The target is a helix-turn-helix domain-containing protein from Hyphomicrobiales.

Target sequence: MLRGISKHQSYDIAETARILRVARGTVARWLKGGLPAIRDRKPYLIQGADLIAFHSERKAPAQKCRLAQCYCFRCHVPRSPALGMADLVIAGGPTGNLQALCEVCTTPMHKRVSLKHLDALRADLDVTIKQAPARITE

Starting nanobody, numbered sequentially along the chain: QVQLQESGGGLVQAGGSLRLSCKASGITPVDQTMTWYRQAPGKERELVALINLRGKSKTVDSVKGRFTISRDNVQNTVYLEMNNLKPEDTAVYYCNANRLRSRLSYWGQGTQVTVSS

The two are predicted to dock like this:
């Protein structure tokens, strides 16, 4: 539970940081990470109920992905690949990077998978295998 | 610097055909997963077709057998061939490019397709 936050009150960024004993930059990162705020005028106001809900969701156990799912950062849940299609990028080790689009919001998703599970992956997904160089630069 | 420009939309009678094009600059279609979406008035944008880095493609069930996505690596262009068009296919069609590894996503401005009955 958040010390000093009432679900019935609103706070600006400075008050939030002071009460929770965090840097203002930390609160700014929370706002970028999905913390709701009233932004139609300044100062921006954050409802206490939203602070409590935001911190509760971040501390909840993550839902497990099934083998043929990836975690979607936009939906905040495991999702299946759009149209059942995924790429599997391998680089010579025992694992590969399974890459896909979220079936709901189409945000790019990926996860590392063991190649021993390739047959099981292909039972559920249309997997295209792609060889990567030993080093990948982005 | 990445630009996607759709073209080939227009007014067509039901049962007719159109070929949409998506010209890419600053990115090659062969390096990206490319998709077509559509958005009808008052509805949410929906996925229509996907083509991956190796040229493997699929379409959603509602257009299966009627629409085909393809690519031309020389022209740096992705296509959506639409056959046996129906009034419910009326929408703005958008091209979308995804760099799955880096989670970057790019959109065109769209092209209108209107199918009259």
């Amino acid at each position: 539970m958040l010390r000093g936050i009432s679900k019935h009150q609103s706070y600006d960024i400075a008050e939030t940081a002071r009460i929770l004993r965090v840097a203002r930059g930390t609160v700014a990162r929370w706002l970028k990470g999905g913390l709701p705020a009233i932004r139609d005028r300044k100062p921006y106001l954050i409802q206490g109920a939203d602070l409590i809900a935001f911190h509760s969701e971040r501390k909840a156990p993550a839902q497990k992905c099934r083998l043929a799912q990836c975690y979607c950062f936009r939906c905040h849940v495991p999702r299946s690949p759009a149209l059942g299609m995924a790429d599997l990028v391998i680089a010579g080790g025992p694992t590969g990077n399974l890459q896909a689009l979220c079936e709901v919001c189409t945000t790019p998703m990926h996860k590392r998978v063991s190649l021993k599970h390739l047959d099981a992956l292909r039972a559920d997904l249309d997997v295209t295998i792609k060889q990567a160089p030993a080093r990948i630069t982005e | 610097q990445v630009q996607l420009q759709e073209s080939g939309g227009g007014l067509v009678q039901a049962g007719g055909s159109l070929r949409l094009s998506c010209k890419a600059s600053g990115i090659t279609p062969v390096d990206q997963t490319m998709t077509w979406y559509r958005q009808a008035p008052g509805k949410e944008r929906e996925l229509v077709a996907l083509i991956n880095l190796r040229g493997k493609s699929k379409t959603v069930d509602s257009v299966k057998g009627r629409f085909t996505i393809s690519r031309d690596n020389v022209q740096n262009t992705v296509y959506l061939e639409m056959n046996n068009l129906k009034p419910e296919d009326t929408a703005v069609y958008y091209c979308n490019a995804n760099r799955l590894r880096s989670r970057l996503s790019y959109w065109g401005q769209g092209t209108q397709v209107t199918v009259s009955s």

Every structure and binding outcome here is a computational prediction, not a measurement.

Problem: What does L100I do in the nanobody's CDR3?

Solution: Predicted stability is essentially unchanged. Like leucine, isoleucine rests against target Q99, A100, L101 and P108, so either shape seems to fit. The starting design remains the running best.

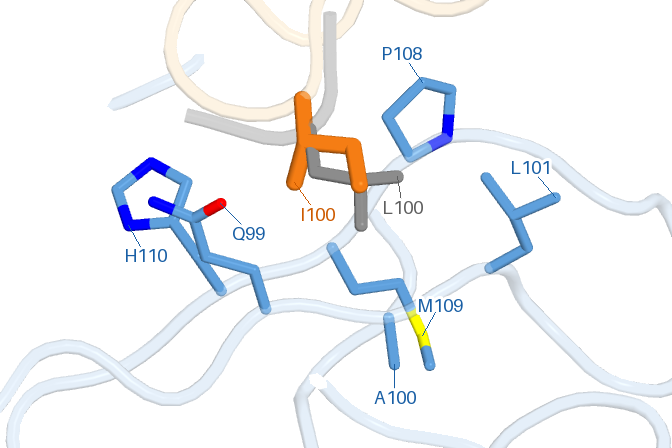
L100I beside target Q99, L101 and P108, with the old side chain gray, the new one orange and target residues blue. These views use one predicted model apiece and draw its polar contacts as dashes; the text counts only contacts that most of the models share.

Problem: How does K56H fare in CDR2?

Solution: It is predicted to be neutral and is not kept. Histidine still touches target M85 and D126, trading lysine's salt bridge with D126 for a hydrogen bond.

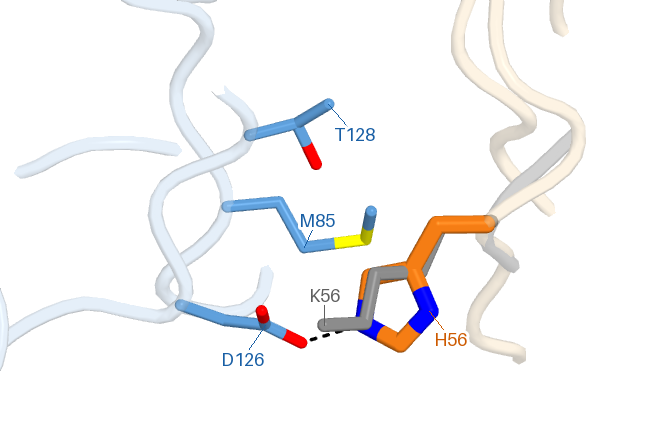
K56H with target M85, D126 and T128.

Problem: What if K56H is paired with L53T, also in CDR2?

Solution: The pair is predicted to stabilize the complex and becomes the running best. Binder L53 lay against target K130, which threonine only grazes, and H56 now merely brushes target M85, D126 and T128. These lighter contacts do not explain the gain. Since K56H alone was neutral, L53T probably matters, by itself or through the pairing.

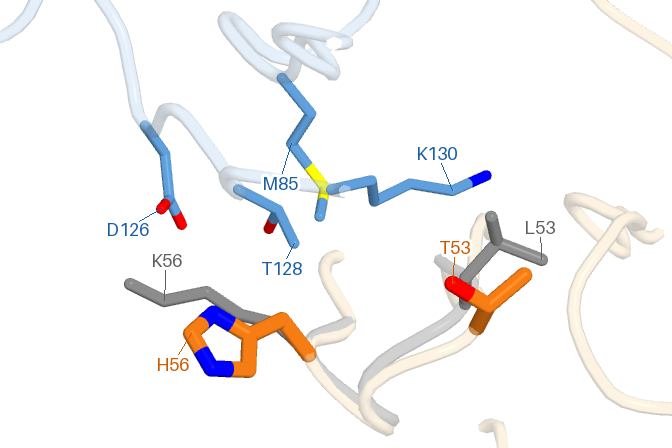
K56H and L53T near target M85, D126 and K130.

Problem: What comes of R54D and T59D in CDR2?

Solution: A large predicted loss. D54 keeps arginine's contact with target T128 and adds a hydrogen bond, while position 59 still skims target L83. However, the binder shifts, and its R103 leaves target H110. Added negative charge may be unwelcome near target D87 and D126.

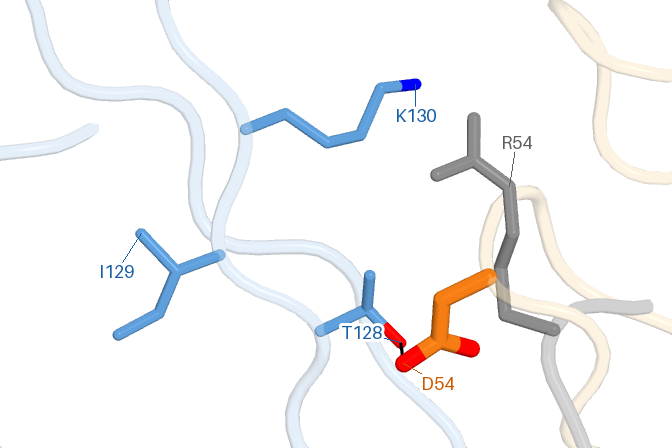
R54D beside target T128 and K130.

Problem: How does the complex respond to L50F in CDR2 with N98Q in CDR3?

Solution: They are predicted to destabilize it severely. Binder L50 sat against target M85, and N98 against target L101. With both enlarged, no reliable binding arrangement emerges. Crowding at either site is plausible.

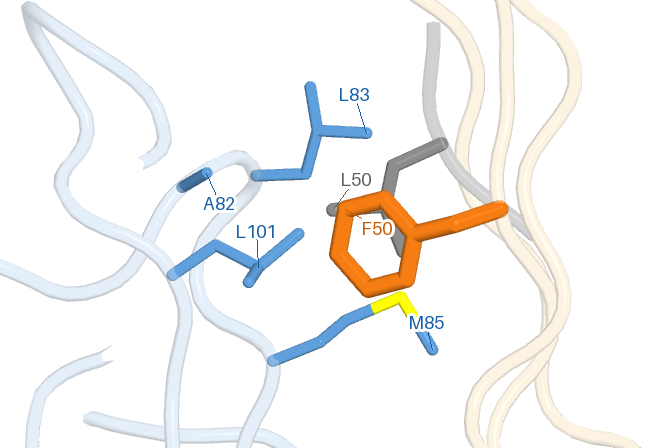
L50F near target L83, M85 and L101.

Problem: What is the effect of R103Y in CDR3?

Solution: The prediction hardly moves, so arginine stays. Tyrosine retains contact with target P108 and H110, losing target F73 but hydrogen-bonding to H110. The positive charge appears dispensable.

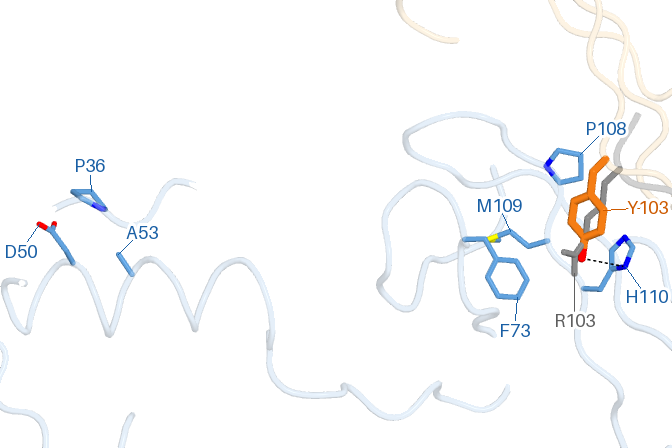
R103Y with target F73, P108 and H110.

Problem: And R101L, in the same loop?

Solution: This mutation is predicted to destabilize the complex. Arginine only brushed target Q99 and H110. Leucine does likewise and also grazes target N97, but the binder shifts. Such faint contacts offer little explanation.

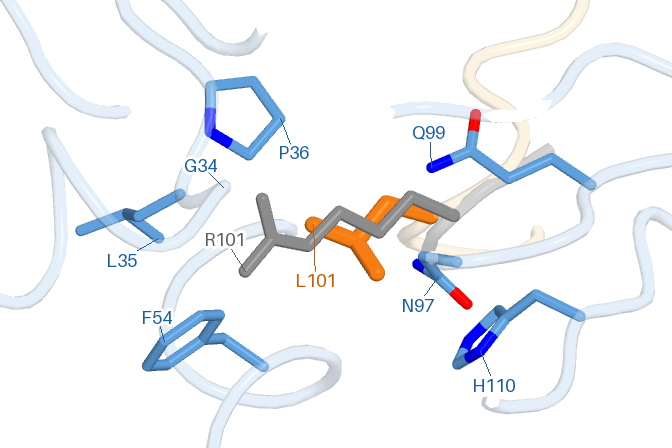
R101L near target N97, Q99 and H110.

Problem: What happens with N52Y in CDR2?

Solution: The predicted loss is large. Asparagine hydrogen-bonded to target T128, whereas the tyrosine variant cannot be placed dependably on the target. A bulky ring probably overfills a site suited to a small polar group.

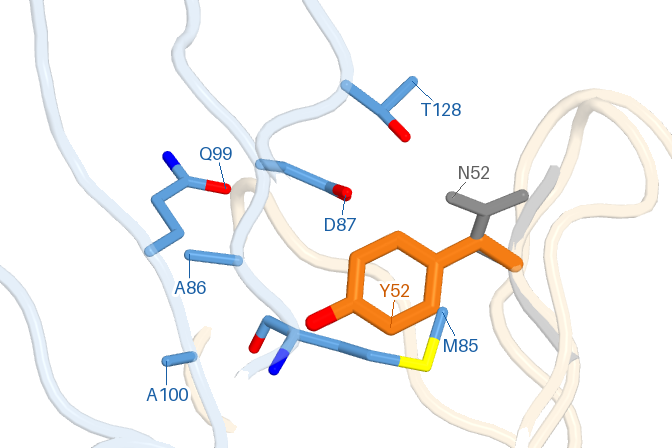
N52Y laid onto the earlier pose, near target M85, D87 and T128.

Problem: What results from S57A in CDR2 plus L100I, R101H and S105I in CDR3?

Solution: Together they are predicted to destabilize the complex greatly. Position 57 still grazes target M85, and I105 newly meets target P108. But position 100 keeps only target Q99, losing its other packing and its backbone hydrogen bond to target H110, while H101 makes no lasting contact. Some contacts form elsewhere, though binder K58 and R103 lose packing. L100I was tolerated alone, so the combination may displace CDR3.

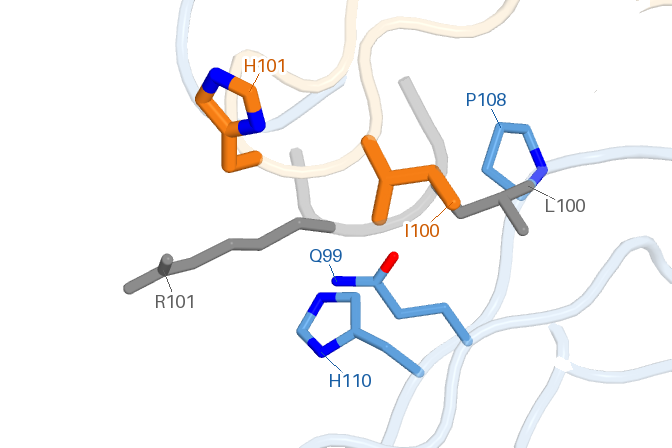
L100I and R101H with target Q99, P108 and H110.

Problem: Where does T35Q in CDR1 lead?

Solution: To a predicted loss. Glutamine presses against target L101, which threonine hardly reached. Binder L50 and N98 gain contacts, but L100 loses target A100 and L101, and framework Y37 loses its hydrogen bond to target T106. The longer side chain may push its neighbours aside.

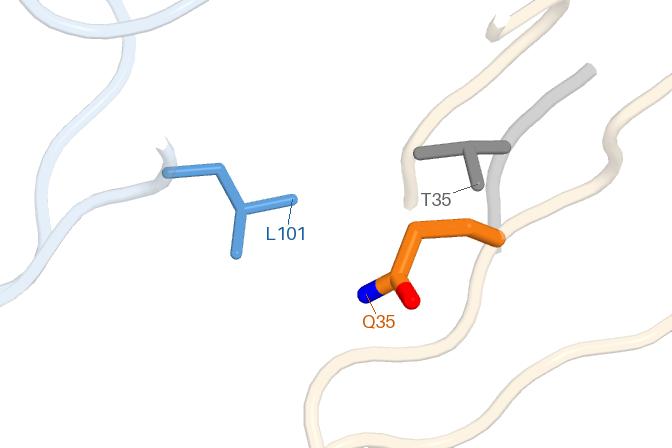
T35Q beside target L101.

Problem: What does N98T do in CDR3?

Solution: It brings a large predicted gain and becomes the running best. Asparagine lay against target L101, while threonine only skims L101 and P108. Binder L100 also loses target P108, and R103 loses target F73. Contacts do not account for the gain, though a compact, branched residue might help shape the loop.

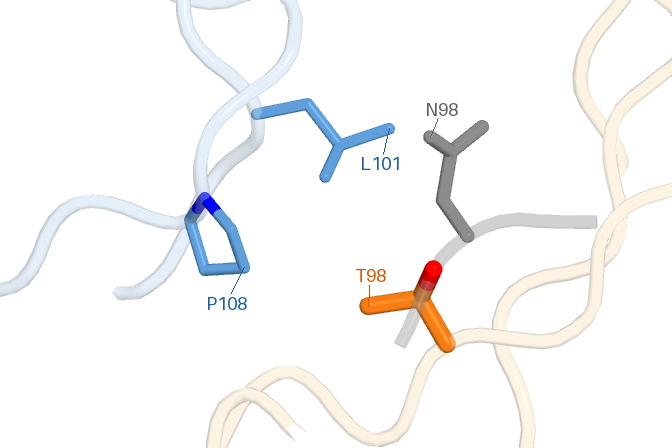
N98T with target L101 and P108.

Problem: How do S57G in CDR2 and R101L in CDR3 fare on this background?

Solution: They are predicted to destabilize the complex. Glycine gives up a faint touch on target M85. Leucine settles against target H110, but the backbone hydrogen bond from binder R101 to target Q99 disappears. With the earlier R101L trial, this suggests that arginine better supports the loop's placement.

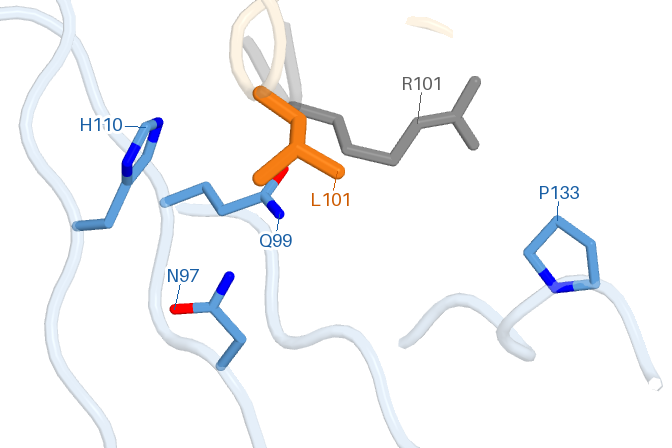
R101L near target Q99, H110 and P133.

Problem: What about L100R in CDR3?

Solution: The predicted loss is severe, leaving no trustworthy pose. Leucine nestled among target D87, Q99, A100 and L101, with its backbone hydrogen-bonded to target H110. A long, charged side chain probably suits this partly hydrophobic spot poorly, even with D87 nearby.

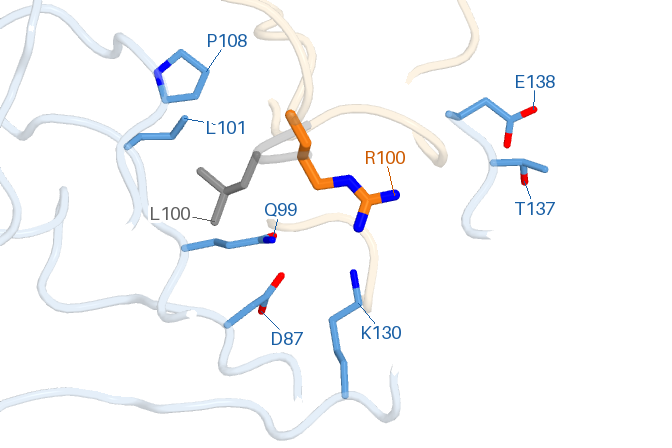
L100R near target D87, Q99 and L101.

Problem: What follows from T33R in CDR1 and S57R in CDR2?

Solution: They are predicted to destabilize the complex sharply. Binder T33 only grazed target L101. R33 leans on it, forms a salt bridge with target D87 and hydrogen-bonds to the target M85 backbone. Position 57 still just brushes M85. The contacts do not explain the loss, a reminder that a new salt bridge guarantees nothing.

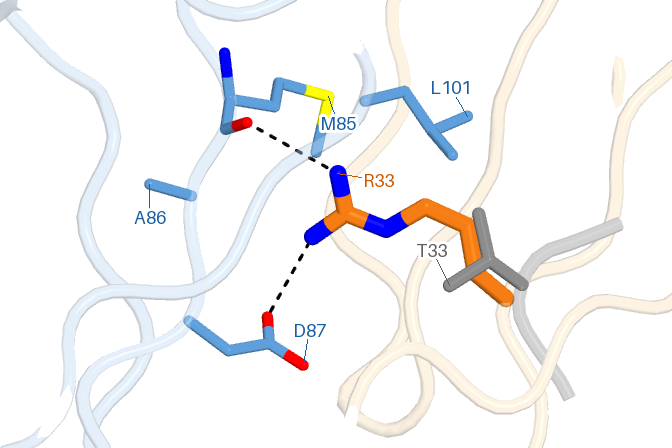
T33R with target M85, D87 and L101.

Problem: What do P29F and V30W in CDR1 do alongside R103Y and S105Q in CDR3?

Solution: The set is predicted to stabilize the complex and becomes the running best. Positions 29 and 30 have no persistent target contact before or after. Y103 keeps target P108 and exchanges H110 for P36. Q105 reaches P108 and hydrogen-bonds to the target T106 backbone, where serine made no regular contact. That reach may help, but no trial isolates it, and R103Y alone was neutral earlier.

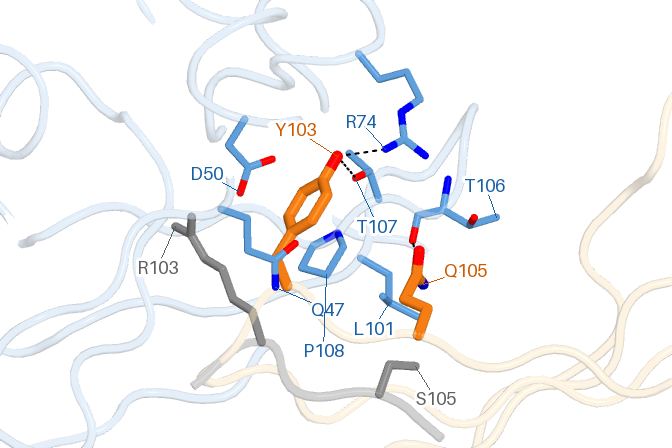
R103Y and S105Q near target Q47, T106 and P108.

Problem: What is the outcome of T35N, T53S, T59V and L100A, spread across all three CDRs?

Solution: A large predicted loss. The first three positions keep their faint contacts with target L101, K130 and L83, respectively. Alanine at 100 retains only target Q99, losing A100, L101 and the backbone bond to H110. Binder Y37, N52 and K58 gain hydrogen bonds, but these do not compensate. Shrinking L100 is a likely, though unisolated, cause.

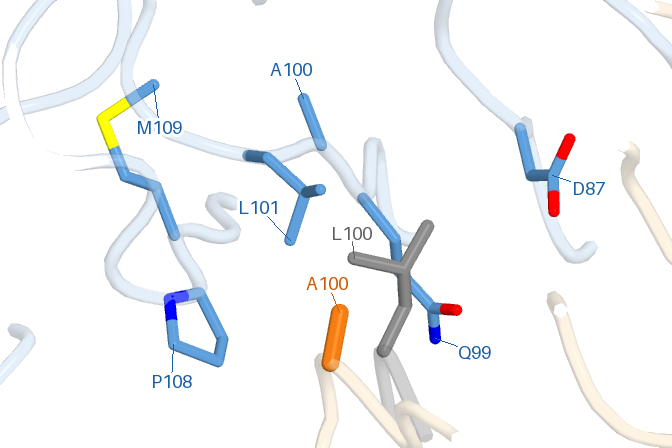
L100A with target Q99, A100 and L101.

Problem: How do R54K in CDR2 and R99H in CDR3 compare with the running best?

Solution: They are predicted to be about level with it and are not kept. Lysine preserves both the positive charge and the contact with target T128. Histidine drops only a glancing contact with target D40.

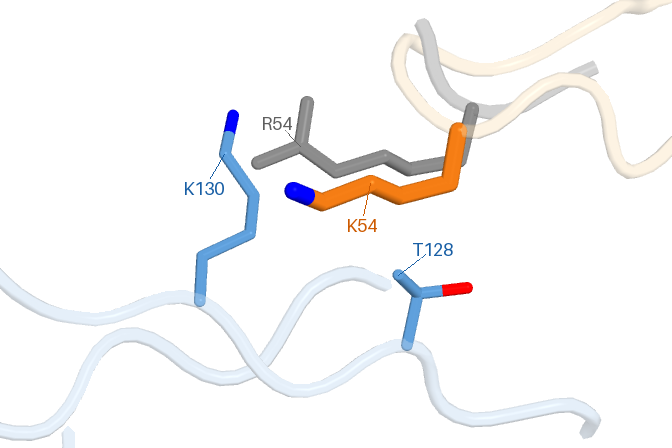
R54K beside target T128 and K130.

Problem: What happens when L50Q in CDR2 joins T98V, L100D and L104G in CDR3?

Solution: The combination is predicted to destabilize the complex heavily. Q50 still meets target M85, V98 moves from target L101 to P108, and G104 loses a light touch on target Q47. D100 abandons leucine's packing and backbone bond, only grazing target Q99 and P133. The binder shifts, gaining some contacts but breaking the salt bridge from its K58 to target D126. Charge at 100 is again a suspect, though four mutations share the result.

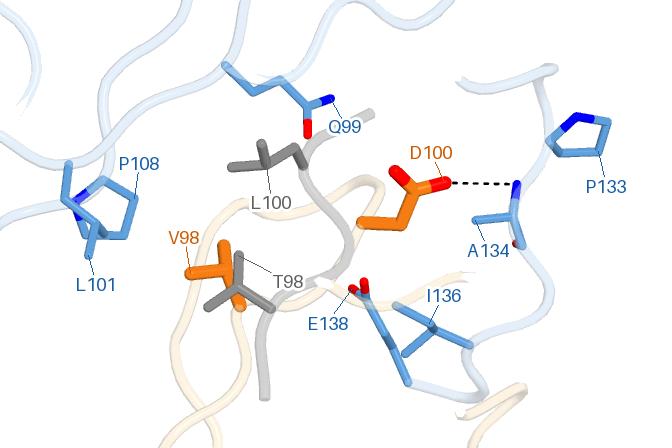
L100D and T98V near target Q99, L101 and P108.

The best design overall carries P29F, V30W, L53T, K56H, N98T, R103Y and S105Q. It shows a large predicted gain over the start, with a confidently modelled interface.

Final sequence: QVQLQESGGGLVQAGGSLRLSCKASGITFWDQTMTWYRQAPGKERELVALINTRGHSKTVDSVKGRFTISRDNVQNTVYLEMNNLKPEDTAVYYCNATRLRSYLQYWGQGTQVTVSS

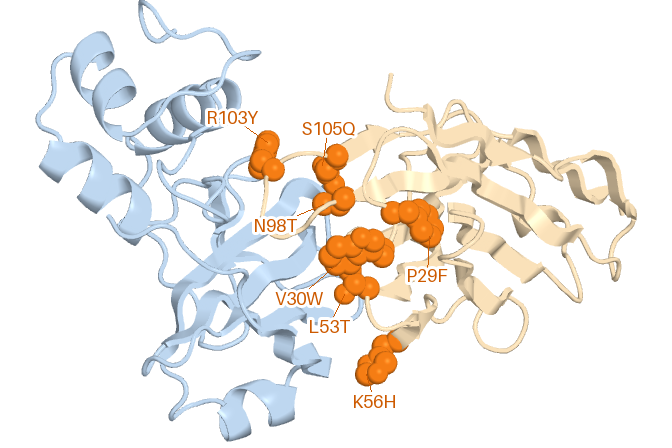
The final complex, with the target pale blue, the binder pale orange and side chains that differ from the start as orange spheres.

The predictions favor a binder that covers two neighbouring patches. On the first, binder L47 and L50 offer aliphatic surfaces to target L83 and M85, with H56 also against M85. Polar partners surround them: the small N52 hydrogen-bonds to target T128, arginine or lysine at 54 rests against it, and binder K58 and D31 form salt bridges with target D126 and K130, respectively. Threonine is favored at 53, at least alongside H56.

On the second patch, the predictions favor a compact threonine at binder position 98 beside target L101, and a leucine-sized hydrophobe at 100 against target Q99, A100 and L101. The backbones of binder L100 and R101 hydrogen-bond to target H110 and Q99, respectively, while binder Y37, Y103 and Q105 cover target T106, P108 and P36.

They disfavor a bulky ring at binder position 52, glutamine at 35, and arginine at 100 or leucine at 101. Evidence from combined mutations also cautions against alanine or aspartate at 100, added acidic residues in CDR2, and enlarging 50 and 98 together. Extra contacts alone are a poor guide, since several variants gain them and still lose predicted stability.